# Tuning a minibinder against a bacterial DUF4440 domain-containing protein

Target, a bacterial DUF4440 domain-containing protein: MNPEPEKLKTMKRIVTIFALCITFATFASGQKPTAKSGSAETQIRAVLDITAVGWNTGDLSKYLYAYVPEATEMLSTGPAGGVEAIEKTMKEGFWKSGRPLQQLRYENLVVRMLGKENALVTGQYILSGADKPDRKGWFTTVWTKTKSGWRMIHDHS

Starting binder: SNDELLDFDDIVALIAELYGLDEDEAITATYYFIYTYAQANGGDDNLDMTYDEFLDFADEYMPDILDDQ

Here is the predicted structure of the unmutated complex.
Amino acid sequence: MNPEPEKLKTMKRIVTIFALCITFATFASGQKPTAKSGSAETQIRAVLDITAVGWNTGDLSKYLYAYVPEATEMLSTGPAGGVEAIEKTMKEGFWKSGRPLQQLRYENLVVRMLGKENALVTGQYILSGADKPDRKGWFTTVWTKTKSGWRMIHDHS
Amino acid sequence: SNDELLDFDDIVALIAELYGLDEDEAITATYYFIYTYAQANGGDDNLDMTYDEFLDFADEYMPDILDDQ
Repeated sequence: MNPEPEKLKTMKRIVTIFALCITFATFASGQKPTAKSGSAETQIRAVLDITAVGWNTGDLSKYLYAYVPEATEMLSTGPAGGVEAIEKTMKEGFWKSGRPLQQLRYENLVVRMLGKENALVTGQYILSGADKPDRKGWFTTVWTKTKSGWRMIHDHS
Repeated sequence: SNDELLDFDDIVALIAELYGLDEDEAITATYYFIYTYAQANGGDDNLDMTYDEFLDFADEYMPDILDDQ
């Protein structure tokens, strides 16, 4: 038997026992754990990082994670809607060869709250590598807080 | 909603405590957790989880999520 799987199994058991002790004390007192989710900016940056990972590993599903199902994007031909349309655009463009050729990162992100549950987020995308000149552009996105965290409802890049 | 159901903030706090993560790390791990949960449930990321359901899913998937980070 591989020793590494045995150590992982033991660590999972220890973690489970520790978690049960914490939860038991919380339920016994009638209190939920105090939740900490960070600022809207911190959460939006985390979602954007996941999209960059999706792009950089060729995982379109992970790239699309940021969008709500009804999200729209602004194309040169006007707005296009539904994450399925965004997926189609990506499959016909950057994913045409199965994955993007260049690597993605974000810079100059600014998060502007529009009340407590919506945000306007602007920034710069940079595509680099693959022996091609850097491609840079600015984007404007609108985000909303959902039950499952922050997600993008509109993308104008 | 049910008082026994965990919300997003609850899951962040649990992940931070269970895996010894700081706030930013726990938030990122939570978004990967929700993504993984959605993939396992046909794309539905509606987070209606009890503590026991969370523990079962976390025990199965969180080690891989953390190793891949």

All structures here are computed, and every effect on binding is predicted from them rather than measured.

## 1. A13G

A13, in the binder's first helix, rests against target A35. What happens when A13G removes its methyl group? The mutant ranks level with its parent, the starting design. Glycine only brushes target P33, T34 and A35, so the methyl seems dispensable.

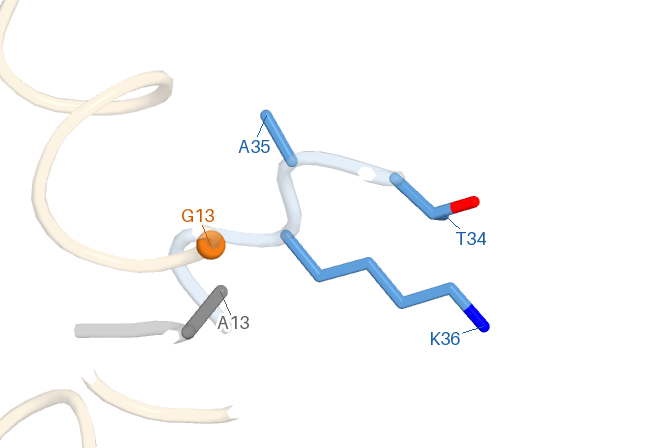
A13G beside target T34, A35 and K36, with the old side chain gray, the new one orange and target residues blue. The close-ups each come from a single predicted structure, whose polar contacts are dashed; a bond that most other predictions lack is treated as absent in the text.

## 2. L47M

Binder loop residue L47 grazes target K147 and S148. Does the more flexible side chain of L47M make a difference? Predicted affinity is unchanged. Methionine, also nonpolar, makes the same glancing contacts.

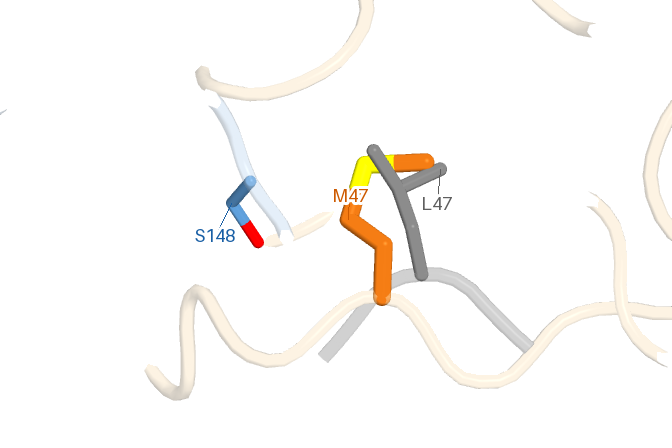
L47M beside target S148.

## 3. F8K

In the binder's first helix, F8 lies against target S37, Q43, S148 and G149. Can F8K replace the ring with a charged chain? This mutant ranks far lower. Lysine hydrogen-bonds to Q43 and still meets S148 and G149, but probably cannot replace the ring's broad surface.

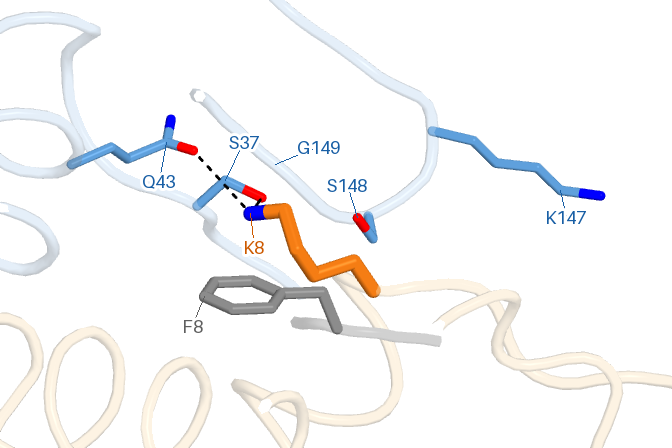
F8K with target S37, Q43, K147, S148 and G149.

## 4. V12D

V12, a turn further along the binder, touches target S37. How does V12D fare, putting an acid there? Predicted affinity is higher, and this mutant becomes the parent. Aspartate hydrogen-bonds to S37 and the backbone of target G38, suggesting that this loop suits a polar partner. Binder D9 also gains a salt bridge to target K145.

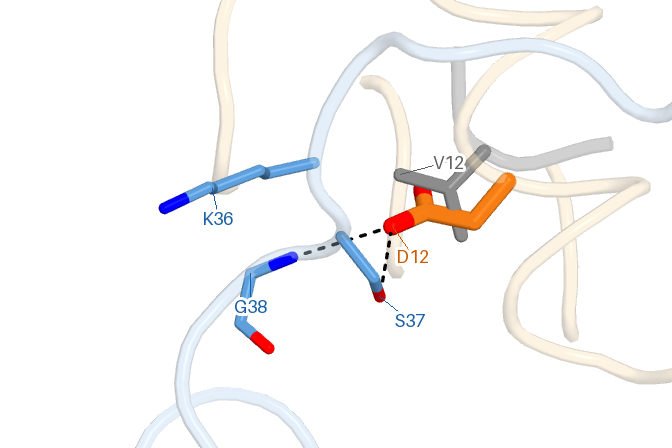
V12D beside target K36, S37 and G38.

## 5. Y35F

Y35, in the binder's second helix, contacts target S61, K62 and Y65, hydrogen-bonding to S61. What does Y35F do by deleting the hydroxyl? The ranking holds steady. Phenylalanine keeps the same neighbours without the hydrogen bond, which apparently adds little.

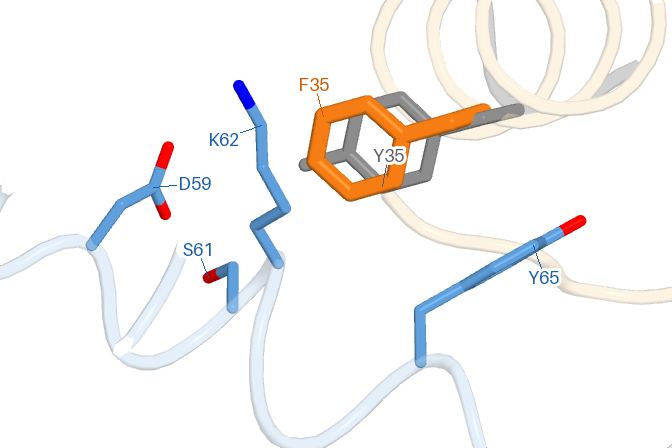
Y35F with target D59, S61, K62 and Y65.

## 6. A13E

In the current parent, binder A13 touches target P33 and A35. How does a longer, acidic side chain do in A13E? It ranks alongside the parent. Glutamate finds no lasting partner, again suggesting that this position contributes little.

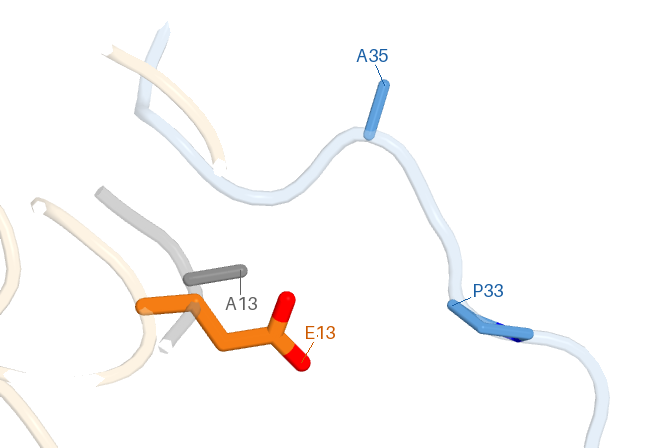
A13E near target P33 and A35.

## 7. T36Y

T36, in the binder's second helix, makes no consistent contact with the target. What comes of adding a ring with T36Y? Predicted affinity stays about the same. Tyrosine just skims target K62, probably too lightly to matter.

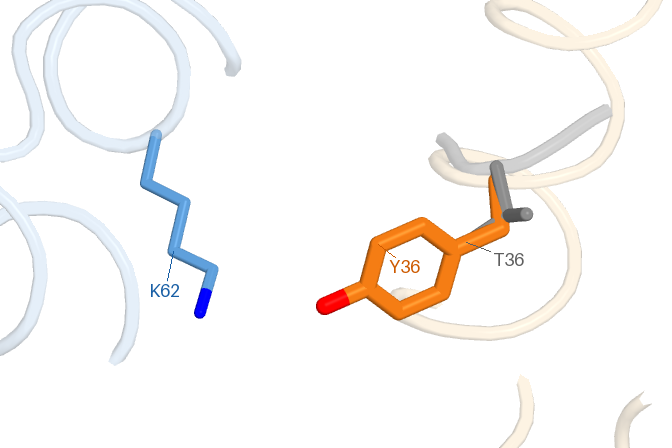
T36Y near target K62.

## 8. Y31F

Binder Y31, in the second helix, sits among target Q43, A46, V47, I50, Y65 and G149, and hydrogen-bonds to the backbones of Q43 and W150. What follows when Y31F removes its hydroxyl? The mutant ranks about equally. The hydrogen bonds go but the ring keeps its neighbours, so filling this largely nonpolar site appears to matter more.

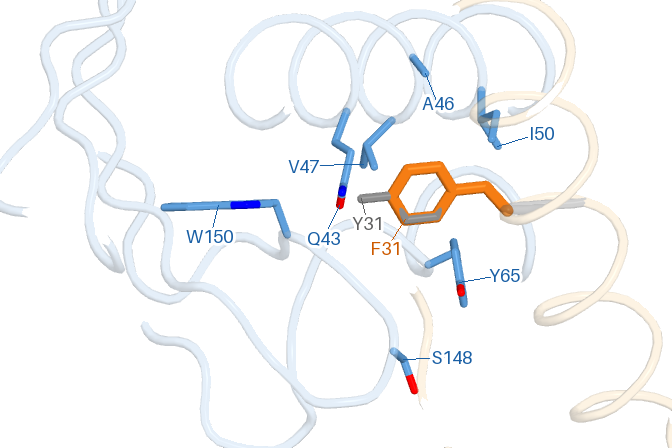
Y31F with target Q43, A46, V47, I50, Y65, S148 and W150, the old binder overlaid on the new pose.

## 9. T28F

T28, in the same binder helix, lightly touches target A46. What does the extra bulk of T28F bring? Predicted affinity is lower. Phenylalanine presses against target A46 and D49, and the added contact leaves the drop unexplained, though a nonpolar ring may shield the acid from water.

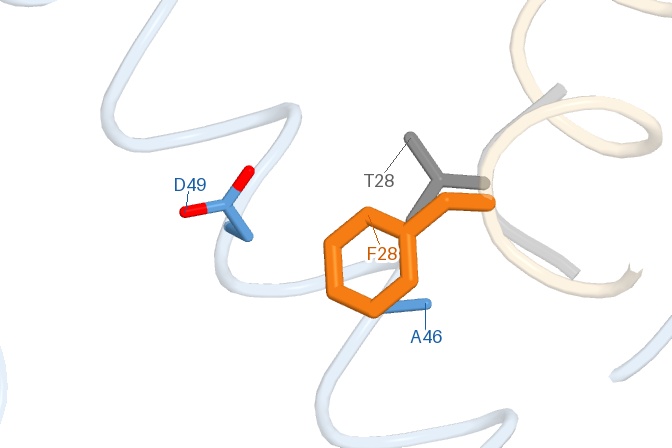
T28F beside target A46 and D49.

## 10. F8L

Binder F8 now contacts target Q43, S148 and G149, with a backbone hydrogen bond to K147. Can the smaller hydrophobic side chain of F8L do this job? It ranks lower. Leucine only grazes these residues, and binder D9 loses its links to target S37, Q43 and K145. Together with F8K, this suggests that the ring's size and shape count.

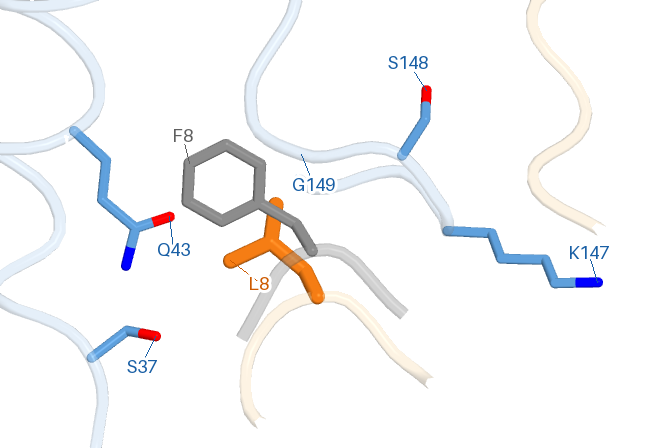
F8L with target S37, Q43, K147, S148 and G149.

## 11. L5Q

L5, in a loop near the binder's N-terminus, brushes target K147. Does a polar amide, L5Q, change things? The ranking does not move. Glutamine hydrogen-bonds to K147, perhaps gaining little over the bonds both could make with water.

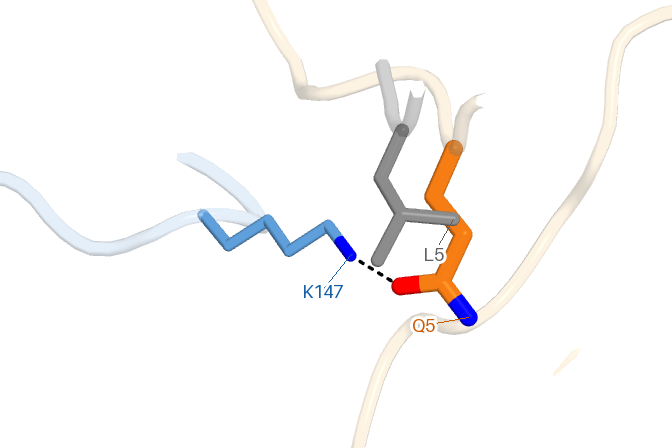
L5Q beside target K147.

## 12. L66I

L66, in the binder's third helix, has no regular target partner. Does moving its branch point with L66I matter? Predicted affinity is much the same. Isoleucine also stays clear of the target and preserves the nonpolar character.

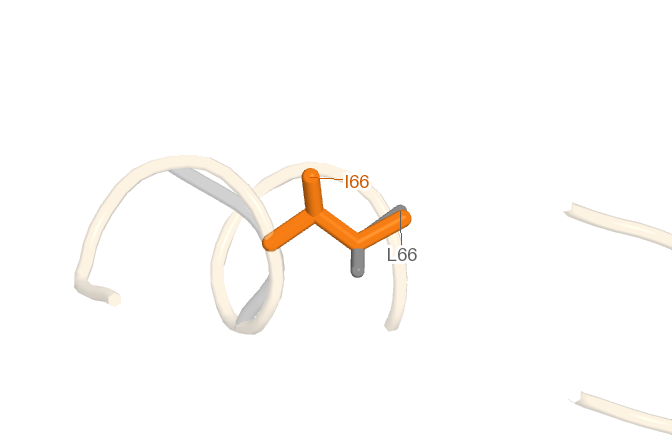
L66I, with the old binder overlaid on the new pose and no target residue close enough to draw.

## 13. L66K

And what if L66K puts a positive charge at this non-contacting position? The mutant ranks lower. Lysine reaches target V15, but the binder shifts: its L18 loses target L20, and its Y51 loses target F24. A nonpolar residue here may help maintain the binding arrangement indirectly.

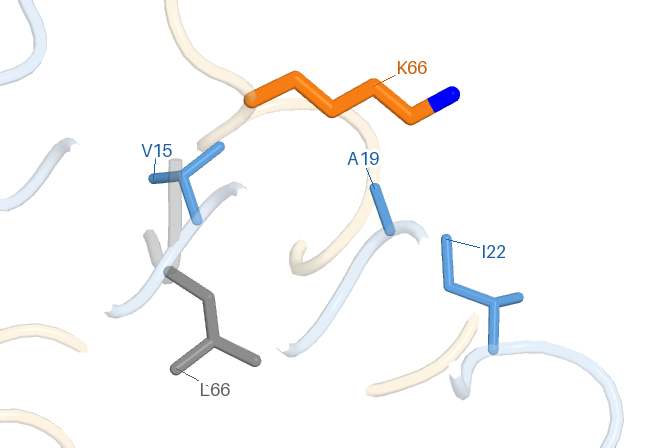
L66K with target V15, A19 and I22, the old binder overlaid on the new pose.

## 14. D24R

D24, in the binder's second helix, grazes target T42. How does reversing its charge with D24R play out? Predicted affinity hardly differs. Arginine makes the same faint contact, so this position seems indifferent to the sign of the charge.

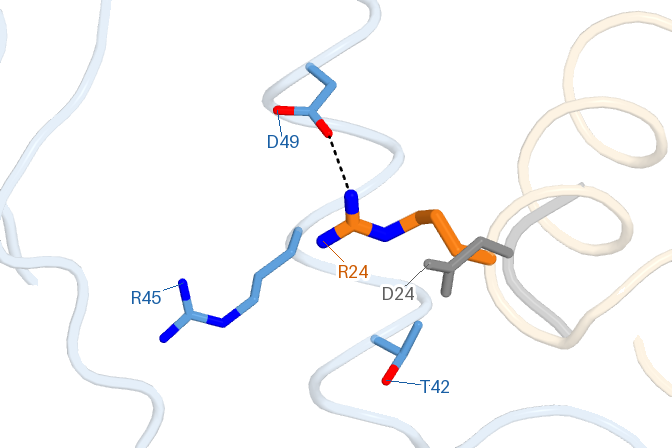
D24R near target T42, R45 and D49.

## 15. Y35M

Binder Y35 still lies against target S61, K62 and Y65. What happens when Y35M trades the ring for a flexible chain? This mutant ranks higher and takes over as the parent, retaining V12D. Methionine keeps Y65 and reaches target I50, a nonpolar contact that neither tyrosine nor phenylalanine makes and a likely source of the gain.

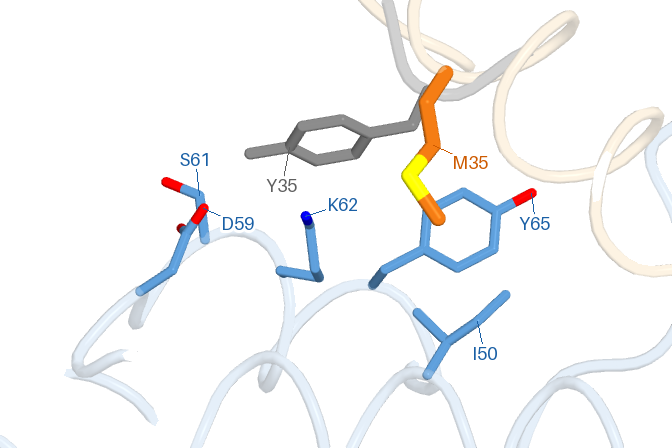
Y35M with target I50, D59, S61, K62 and Y65.

## 16. I34S

Next door in the binder, I34 leans on target S148. How does the small, polar side chain of I34S compare? Predicted affinity is lower. Serine hydrogen-bonds to target Y65 but gives up the S148 contact, and binder D7 and F8 lose their hold on target K147. The nonpolar bulk may help seat this loop.

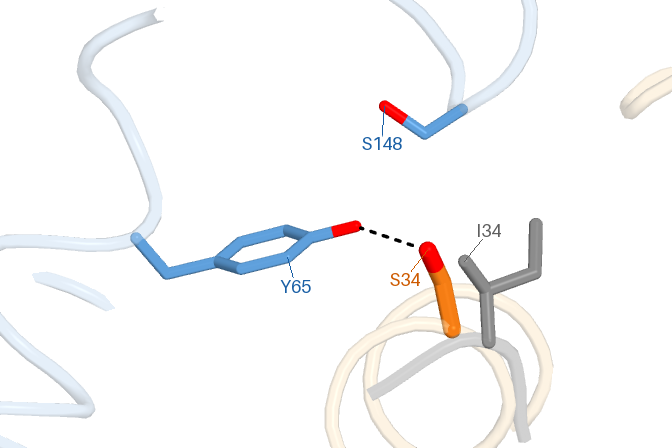
I34S beside target Y65 and S148.

## 17. I34D

Could an acid, I34D, take over from isoleucine against target S148? It ranks below the parent, even though aspartate hydrogen-bonds to target Y65 and S148 and forms a salt bridge with R151. As with serine, the new bonds probably fail to repay the lost nonpolar packing and the cost of shedding water.

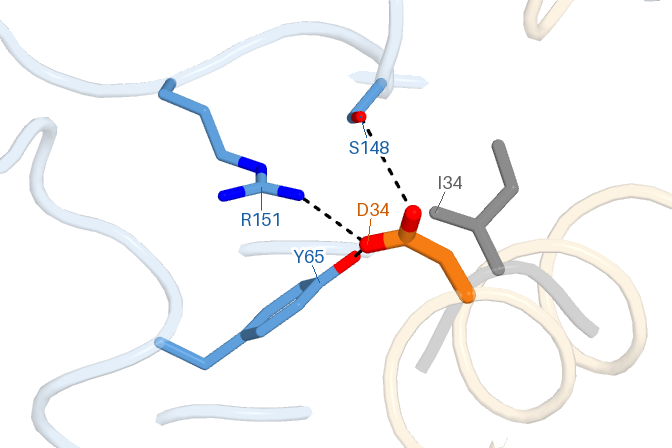
I34D with target Y65, S148 and R151.

## 18. L47E

In this parent, binder L47 rests on target S148 and hydrogen-bonds through its backbone to K147. What does L47E do, placing an acid near that lysine? Predicted affinity is lower. Glutamate holds no stable contact, although binder D48 gains a salt bridge to K147. Since methionine was tolerated in the starting design, nonpolar character seems to be what counts.

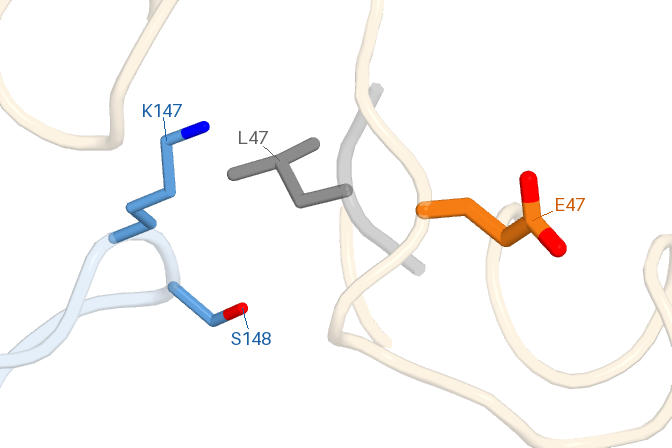
L47E near target K147 and S148.

## 19. Y32K

Y32, in the binder's second helix, lies across target I50 and K62. How does the positive charge of Y32K fare there? The mutant ranks lower. Lysine keeps neither contact, possibly repelled by K62, and binder M35 loses I50 too. The ring likely helps cover this nonpolar patch.

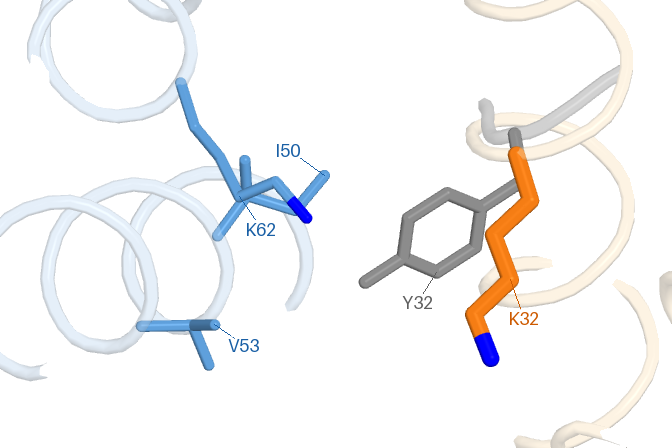
Y32K with target I50, V53 and K62.

## What this target wants

The best design carries V12D and Y35M, ranks far higher than the start and has a confidently predicted interface.

Final binder: SNDELLDFDDIDALIAELYGLDEDEAITATYYFIMTYAQANGGDDNLDMTYDEFLDFADEYMPDILDDQ

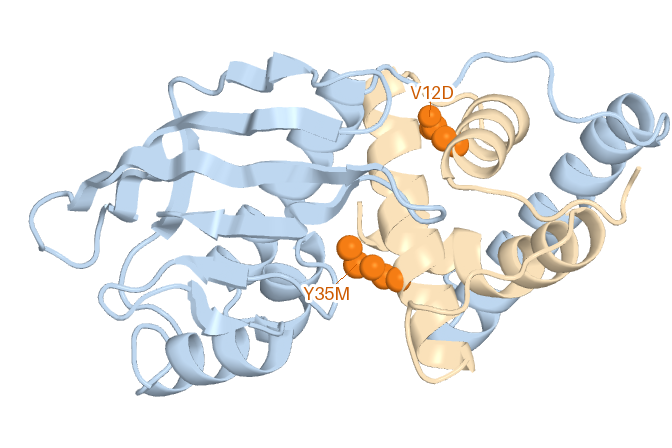
The final complex, with the target pale blue, the binder pale orange and side chains that differ from the start as orange spheres.

The predictions favor a largely nonpolar face on the binder's second helix: tyrosine or phenylalanine at 31, the ring of Y32, and methionine at 35, all converging on target I50. Against the target's K147–G149 loop, they favor the binder's aromatic F8, the nonpolar bulk of I34, and leucine or methionine at 47. The target's S37–G38 loop instead appears to suit a hydrogen-bonding aspartate at binder position 12. Binder positions 5, 13, 24 and 36 tolerate the substitutions tried.

The predictions argue against replacing F8 with leucine or lysine, putting a bulky ring at binder position 28, or giving up nonpolar packing at 32, 34 and 47 for polar or charged side chains, even when new hydrogen bonds form. They also favor keeping binder position 66 nonpolar, although it makes no direct contact.